# Editing a minibinder against a PadR transcription regulator

The target is a bacterial transcription regulator, a PadR N-terminal domain-containing protein.

Target sequence: MRATSQFKKGALEMCVLDLVSKRDRYGYELTQIVNSFFSITEGALYPVLRRLVKEEYCYTYMKESPDGPSRKYYSITKSGEKYLRTLQADWKEFIVEVNKLMEEE

Starting binder: GLSKREAEELLADLARRISPDLRRAMANGFRRVINPDGSVNEDALMMLRMILDDYSPFTEESIEQIAREAAEDPEFAREQAELFAQ

The two are predicted to dock like this:
Amino acid sequence: MRATSQFKKGALEMCVLDLVSKRDRYGYELTQIVNSFFSITEGALYPVLRRLVKEEYCYTYMKESPDGPSRKYYSITKSGEKYLRTLQADWKEFIVEVNKLMEEE
Amino acid sequence: GLSKREAEELLADLARRISPDLRRAMANGFRRVINPDGSVNEDALMMLRMILDDYSPFTEESIEQIAREAAEDPEFAREQAELFAQ
């Protein structure tokens, strides 16, 4: 595991929720997408997905697949959409604040 | 909960029904559960949990039982890796 994995983990929930907000997706699909942008441990998304469902920011349903058994898909809820907007706003503000702090003499 | 035999039956059924790419992912996950130093590879277990959780017959209880078996029984982990690698 790279030293920067803890930093990426902090943003992971927002990234996952953003991907789901654009299209319903299954768990392994989300892992593949996130890893195409930045490296995380292969199991990092499981606890994130479980928490998003537990907090009702996402719900799940089974969808038939022509190539195999039905898969569990994640879909964003209305509260999830609101939470995502909050996360995105907080992220933007936090980055500005951190950058200003790092310029302090 | 779920007996070891029942868990093996669910896994065998899954292996027959998923794509070759997913079979390879499952095989790699089971193969890596025990690190070379003998410790448990928690990332491998989490990946296995996530894949299993995508499919209907696997409940939270059954997934955790499969994860425990893989972590505590190297022969079980090896046998499942071979099953999915076929």

All structures and binding effects described here are predicted by computation, and none is measured.

1. What happens when the starting binder, our first template, receives M46V, I51E and S56G? Predicted binding is weaker, so the template stays. Binder M46 lies against target G43, Y46 and P47, and binder I51 against target Y28, while loop residue S56 only grazes the target. The variant has no reliable bound structure. Placing a charge against the Y28 ring may be costly, but the edits cannot be separated.

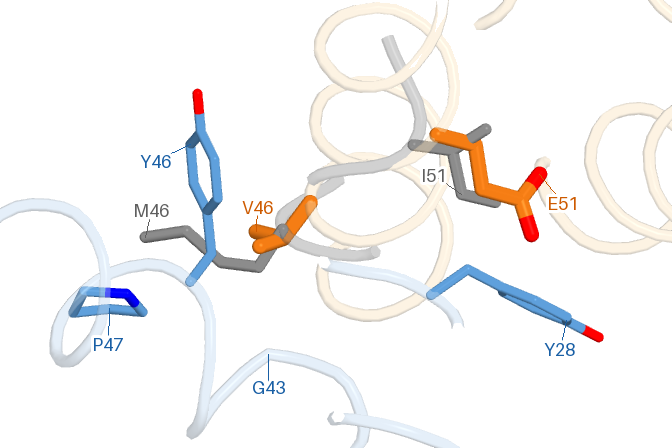
M46V and I51E near target Y28, G43, Y46 and P47, with old side chains gray, new ones orange and target residues blue. Throughout, dashed lines are the polar contacts of just the one model drawn; the text follows the consensus of the predictions, so the two can differ.

2. How does L22Y, in the binder's helix 2, fare? The modelled interaction is about as strong as before. Tyrosine keeps leucine's contact with target Y28 and adds packing and a hydrogen bond with target Y26. These extra contacts bring no evident benefit, and the template keeps L22.

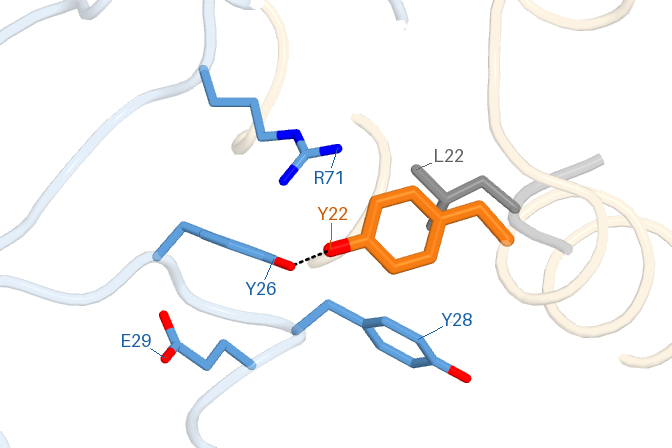
L22Y beside target Y26 and Y28.

3. What do R17S, D54Y and I63L do together? They are predicted to impair binding greatly and are dropped. In the template, R17 touches target P69, I63 has no lasting target contact, and D54 hydrogen-bonds to the backbone of target G27, Y28 and K72. A small carboxylate suits exposed backbone amides, so a bulky tyrosine plausibly disrupts this site, though no dependable complex is available to check.

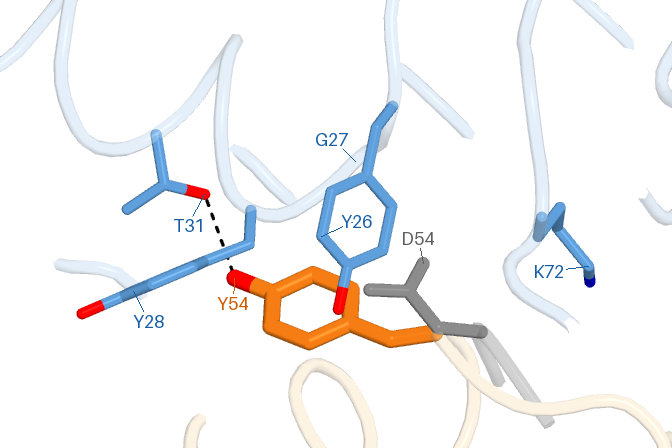
D54Y near target G27, Y28 and K72.

4. Does M46A, in helix 3, make a difference? Predicted binding is essentially unchanged, and the template stays. Alanine still touches target G43 but gives up methionine's reach to target Y46 and P47, suggesting that the long side chain contributes little.

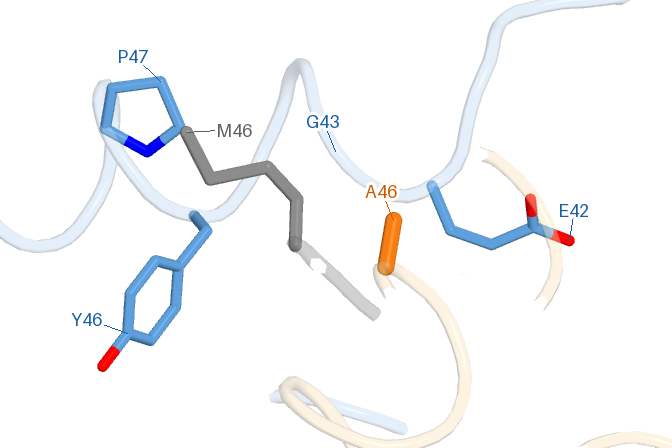
M46A near target G43, Y46 and P47.

5. What about I51L, further along helix 3? The modelled interaction gets stronger, and this becomes the template. Either side chain rests against target Y28. Elsewhere, binder D43 gains hydrogen bonds to the backbone of target E42 and G43, and binder D53 trades a backbone hydrogen bond with target K72 for a bond to target Y46. Binder M50 loses touch with target T31 and L45. Leucine branches further from the backbone than isoleucine and may let the helix settle more comfortably.

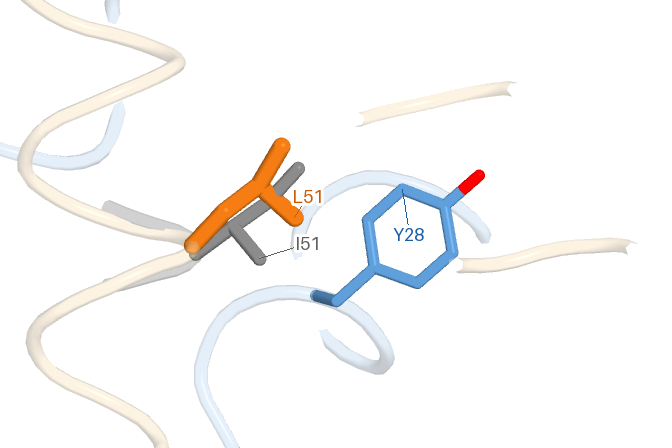
I51L beside target Y28.

6. How does this template respond to R49F, D53K and E64R? Predicted binding is much weaker, and the edits are discarded. Binder R49 and D53 lie against target Y46, and D53 also forms a salt bridge with target K72; binder E64 has no steady partner on the target. The variant cannot be placed with confidence, but turning that attraction into repulsion between lysines is a plausible cause.

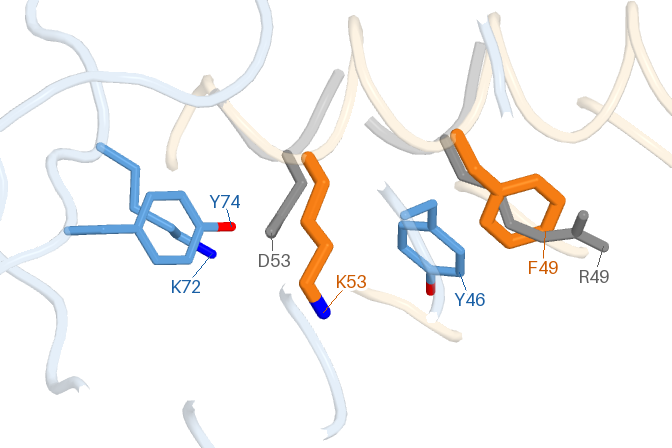
D53K and R49F near target Y46, K72 and Y74.

7. What follows from M50I, L51Q and D54E, all in helix 3? The set is expected to hurt binding badly, so the template stands. Before the edits, binder M50 covers target G27 and Y46, L51 meets target Y28, and D54 bonds to the target backbone. Glutamine makes a nonpolar contact polar, and glutamate may overshoot the backbone site. Without a trustworthy bound structure, both explanations remain guesses.

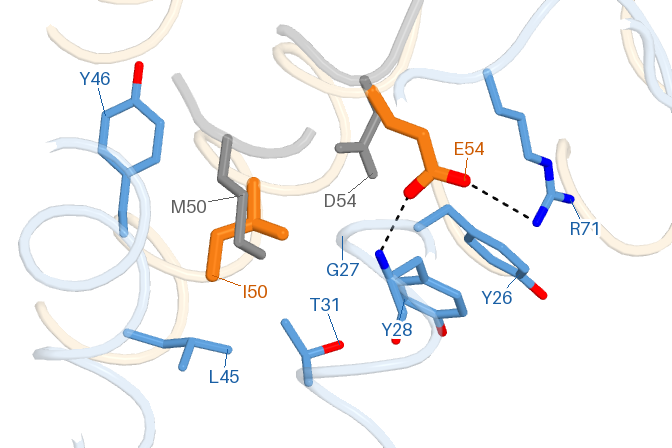
D54E and M50I near target G27, Y28, L45 and Y46.

8. Where do M46A, M47F and E60D lead? Together they are predicted to improve binding, and all enter the template. Binder A46 retains only target G43, F47 takes over methionine's contacts with target Y28 and E42, and D60 in helix 4 preserves the salt bridge to target R50. Binder N28 gains a hydrogen bond to target E42, while binder D43 and M50 gain contact with target G43 and Y28, respectively. Since M46A alone is neutral in round 4, the other edits are likelier contributors, perhaps through a rigid phenyl ring fitting against Y28.

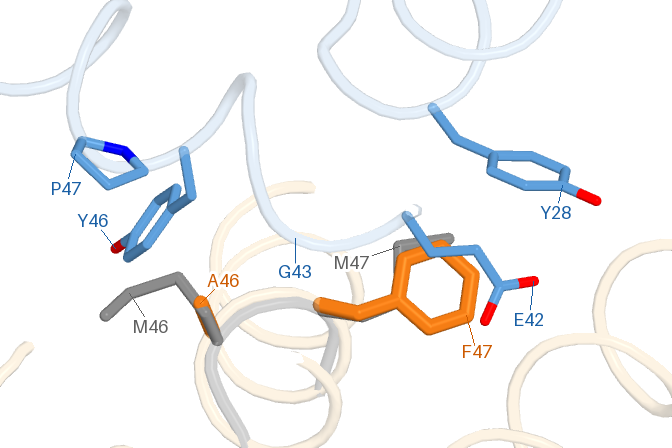
M47F and M46A near target Y28, E42, G43 and Y46.

9. What is the effect of R32K, F47D and Y55H? The modelled interaction gets far weaker, and none is kept. In the template, R32 pairs with target E42, F47 lies against target Y28 and E42, and loop residue Y55 leans on target P69 and R71. The new contacts are uncertain, but aspartate would replace a broad nonpolar surface with a negative charge near E42.

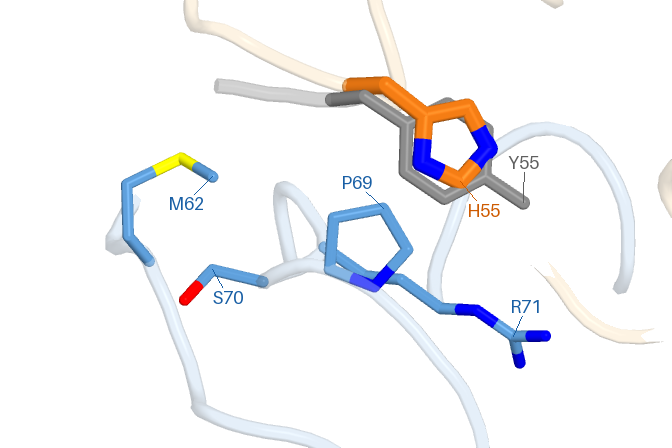
Y55H near target P69, S70 and R71.

10. And if the edits are R17I, F47R and D60Y? Predicted binding falls sharply, leaving the template as it is. The edits alter the binder's partners for target P69, Y28 and R50, and no convincing complex emerges. Tyrosine cannot reproduce the salt bridge to R50, and arginine may be a poor substitute for a ring beside Y28, even with target E42 nearby.

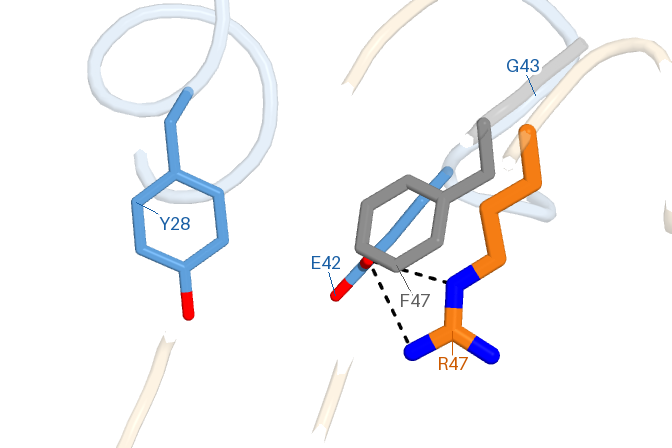
F47R near target Y28, E42 and G43.

11. How do D13N, L22V and Q80M fare? Predicted binding is stronger, and the template takes all three. Binder V22 touches target Y28 as leucine does, while positions 13 in helix 1 and 80 in helix 5 make no lasting target contact before or after. Binder M50 loses its contact with Y28. The contacts do not explain this gain.

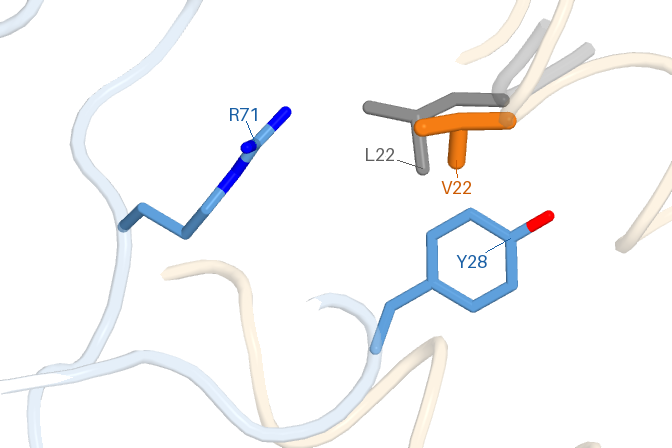
L22V near target Y28 and R71.

12. What comes of N13D, V22T and F47M? They are expected to hurt binding substantially and are set aside. Threonine resembles valine in shape but is more polar, and it only brushes target Y28 and R71. Binder M47 still reaches target Y28 and E42 and adds T31, while binder D53 loses its hydrogen bond to target Y46 and a salt bridge to target R50. Poorer packing around Y28 may contribute.

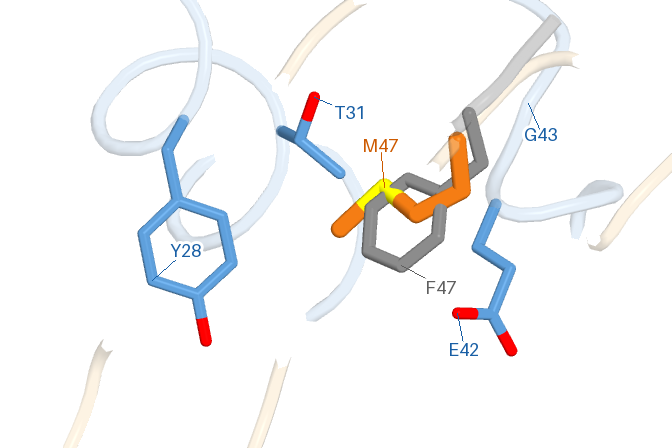
F47M near target Y28, T31 and E42.

13. What happens with V22L, R49A and D53R? The modelled interaction becomes much weaker, so the template is retained. Binder L22 still meets target Y28, and A49 still meets target Y46. Binder R53, however, loses aspartate's hydrogen bond to Y46 and its salt bridges to target R50 and K72, and brings a positive charge close to R50. Together with round 6, this suggests that the basic patch disfavors a positive partner.

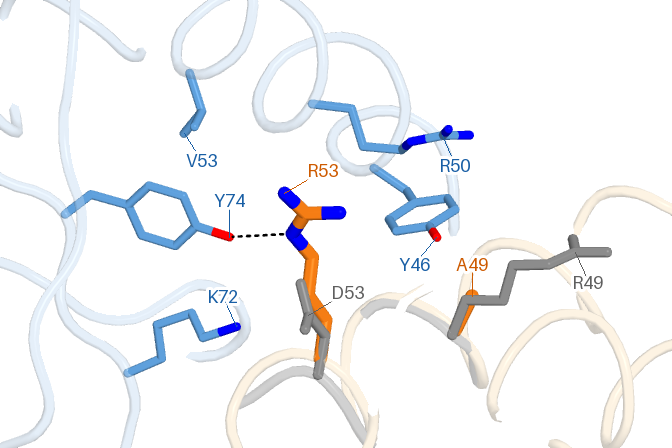
D53R and R49A near target Y46, R50 and K72.

14. How do R17Q, F47M and L51I affect the design? They are predicted to impair binding severely and are not carried forward. Each position keeps its target partners: P69 for Q17, Y28 and E42 for M47, and Y28 for I51. Yet binder D43 loses its hydrogen bonds to target T41 and the backbone of E42 and G43. Side-chain shape at 47 and 51 may influence how that end of helix 3 sits.

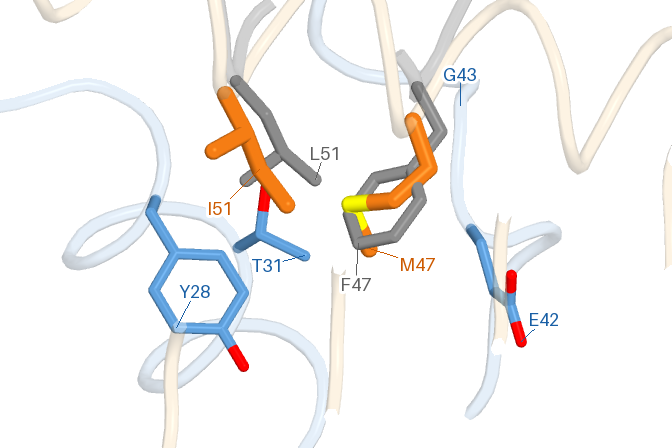
F47M and L51I near target Y28, T31, E42 and G43.

15. What does R49Q do alone? Predicted binding stays about level, and the template keeps R49. Glutamine lies against target Y46 as arginine does, so a positive charge seems unnecessary here. Binder D53 loses its salt bridge to target R50 at no apparent net cost.

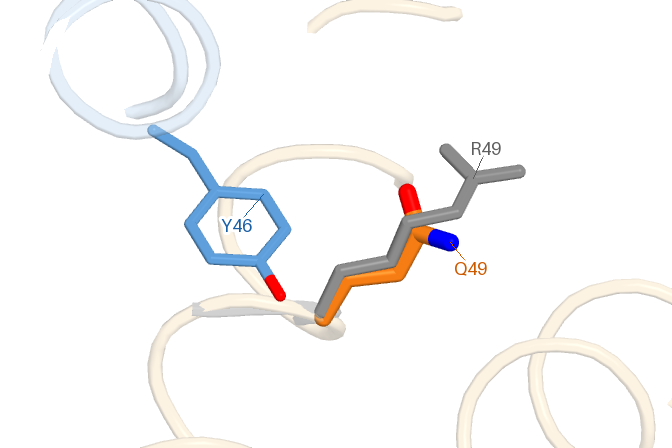
R49Q beside target Y46.

16. What about M50I alone? The modelled interaction hardly changes in strength, and M50 stays. Isoleucine keeps target G27 and Y46 and adds G43 and L45, while binder D53 loses contact with target Y46 and binder D43 stops packing against target G43. These changes may cancel. The result also points toward L51Q or D54E as the problem in round 7, although the template differs.

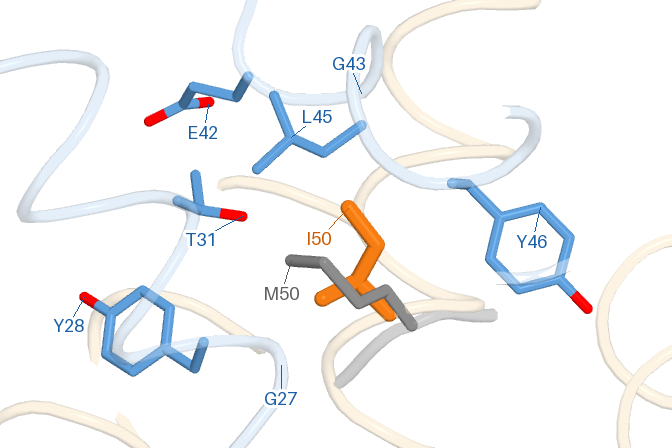
M50I near target G27, G43, L45 and Y46.

17. What results from F47M, Y55F and D60E? Predicted binding is far weaker, and the edits are rejected. Binder M47 keeps target Y28 and E42, and E60 still pairs with target R50. Binder F55 remains against target P69 and R71 but, lacking a hydroxyl, loses the hydrogen bond to R71. Binder D43 again loses its hydrogen bonds to target T41, E42 and G43. Every round containing F47M fares poorly, which implicates that edit without isolating it.

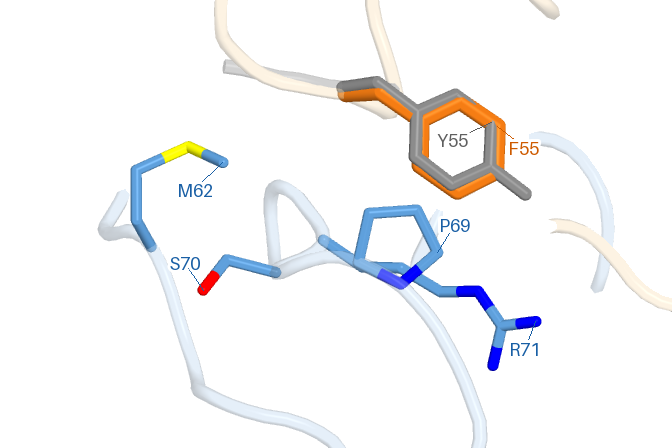
Y55F near target P69, S70 and R71.

The best design overall is the template from round 11, which carries D13N, L22V, M46A, M47F, I51L, E60D and Q80M. Its predicted binding is far stronger than the starting binder's, and its interface is modelled with confidence.

Final binder: GLSKREAEELLANLARRISPDVRRAMANGFRRVINPDGSVNEDALAFLRMLLDDYSPFTDESIEQIAREAAEDPEFAREMAELFAQ

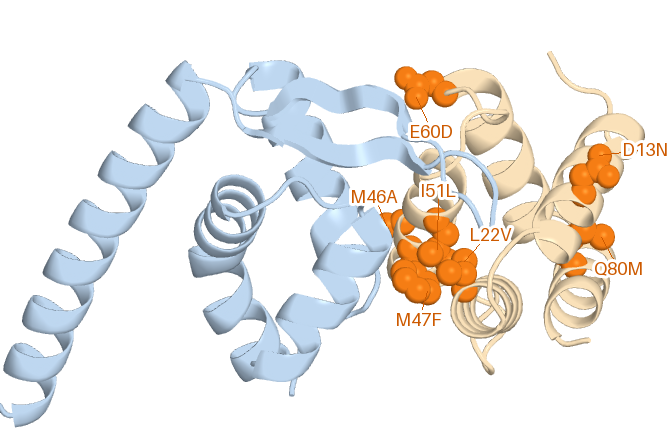
The final complex, with the target pale blue, the binder pale orange and side chains that differ from the start as orange spheres.

The predictions favor a binder whose helix 3 carries most of the interface and, with helix 2, surrounds target Y28 with nonpolar side chains. Leucine is preferred to isoleucine at binder position 51, the only gain traced to a single edit. Phenylalanine at 47 and, less certainly, valine at 22 draw their support from combined edits.

Around this patch, the favored design places aspartates at binder positions 43 and 54 against the target backbone, and at 53 and 60 against the basic patch of target R50 and K72. Binder R32 pairs with target E42, and binder Y55 offers a ring to target P69 and a hydrogen bond to target R71. Binder positions 46, 49 and 50 are more forgiving, accepting alanine, glutamine and isoleucine, respectively.

Judging from combined edits, the predictions disfavor charged residues or methionine at binder position 47, polar residues at 51, positive charge at 53 and larger replacements for D54. Extra contacts alone do not ensure stronger predicted binding.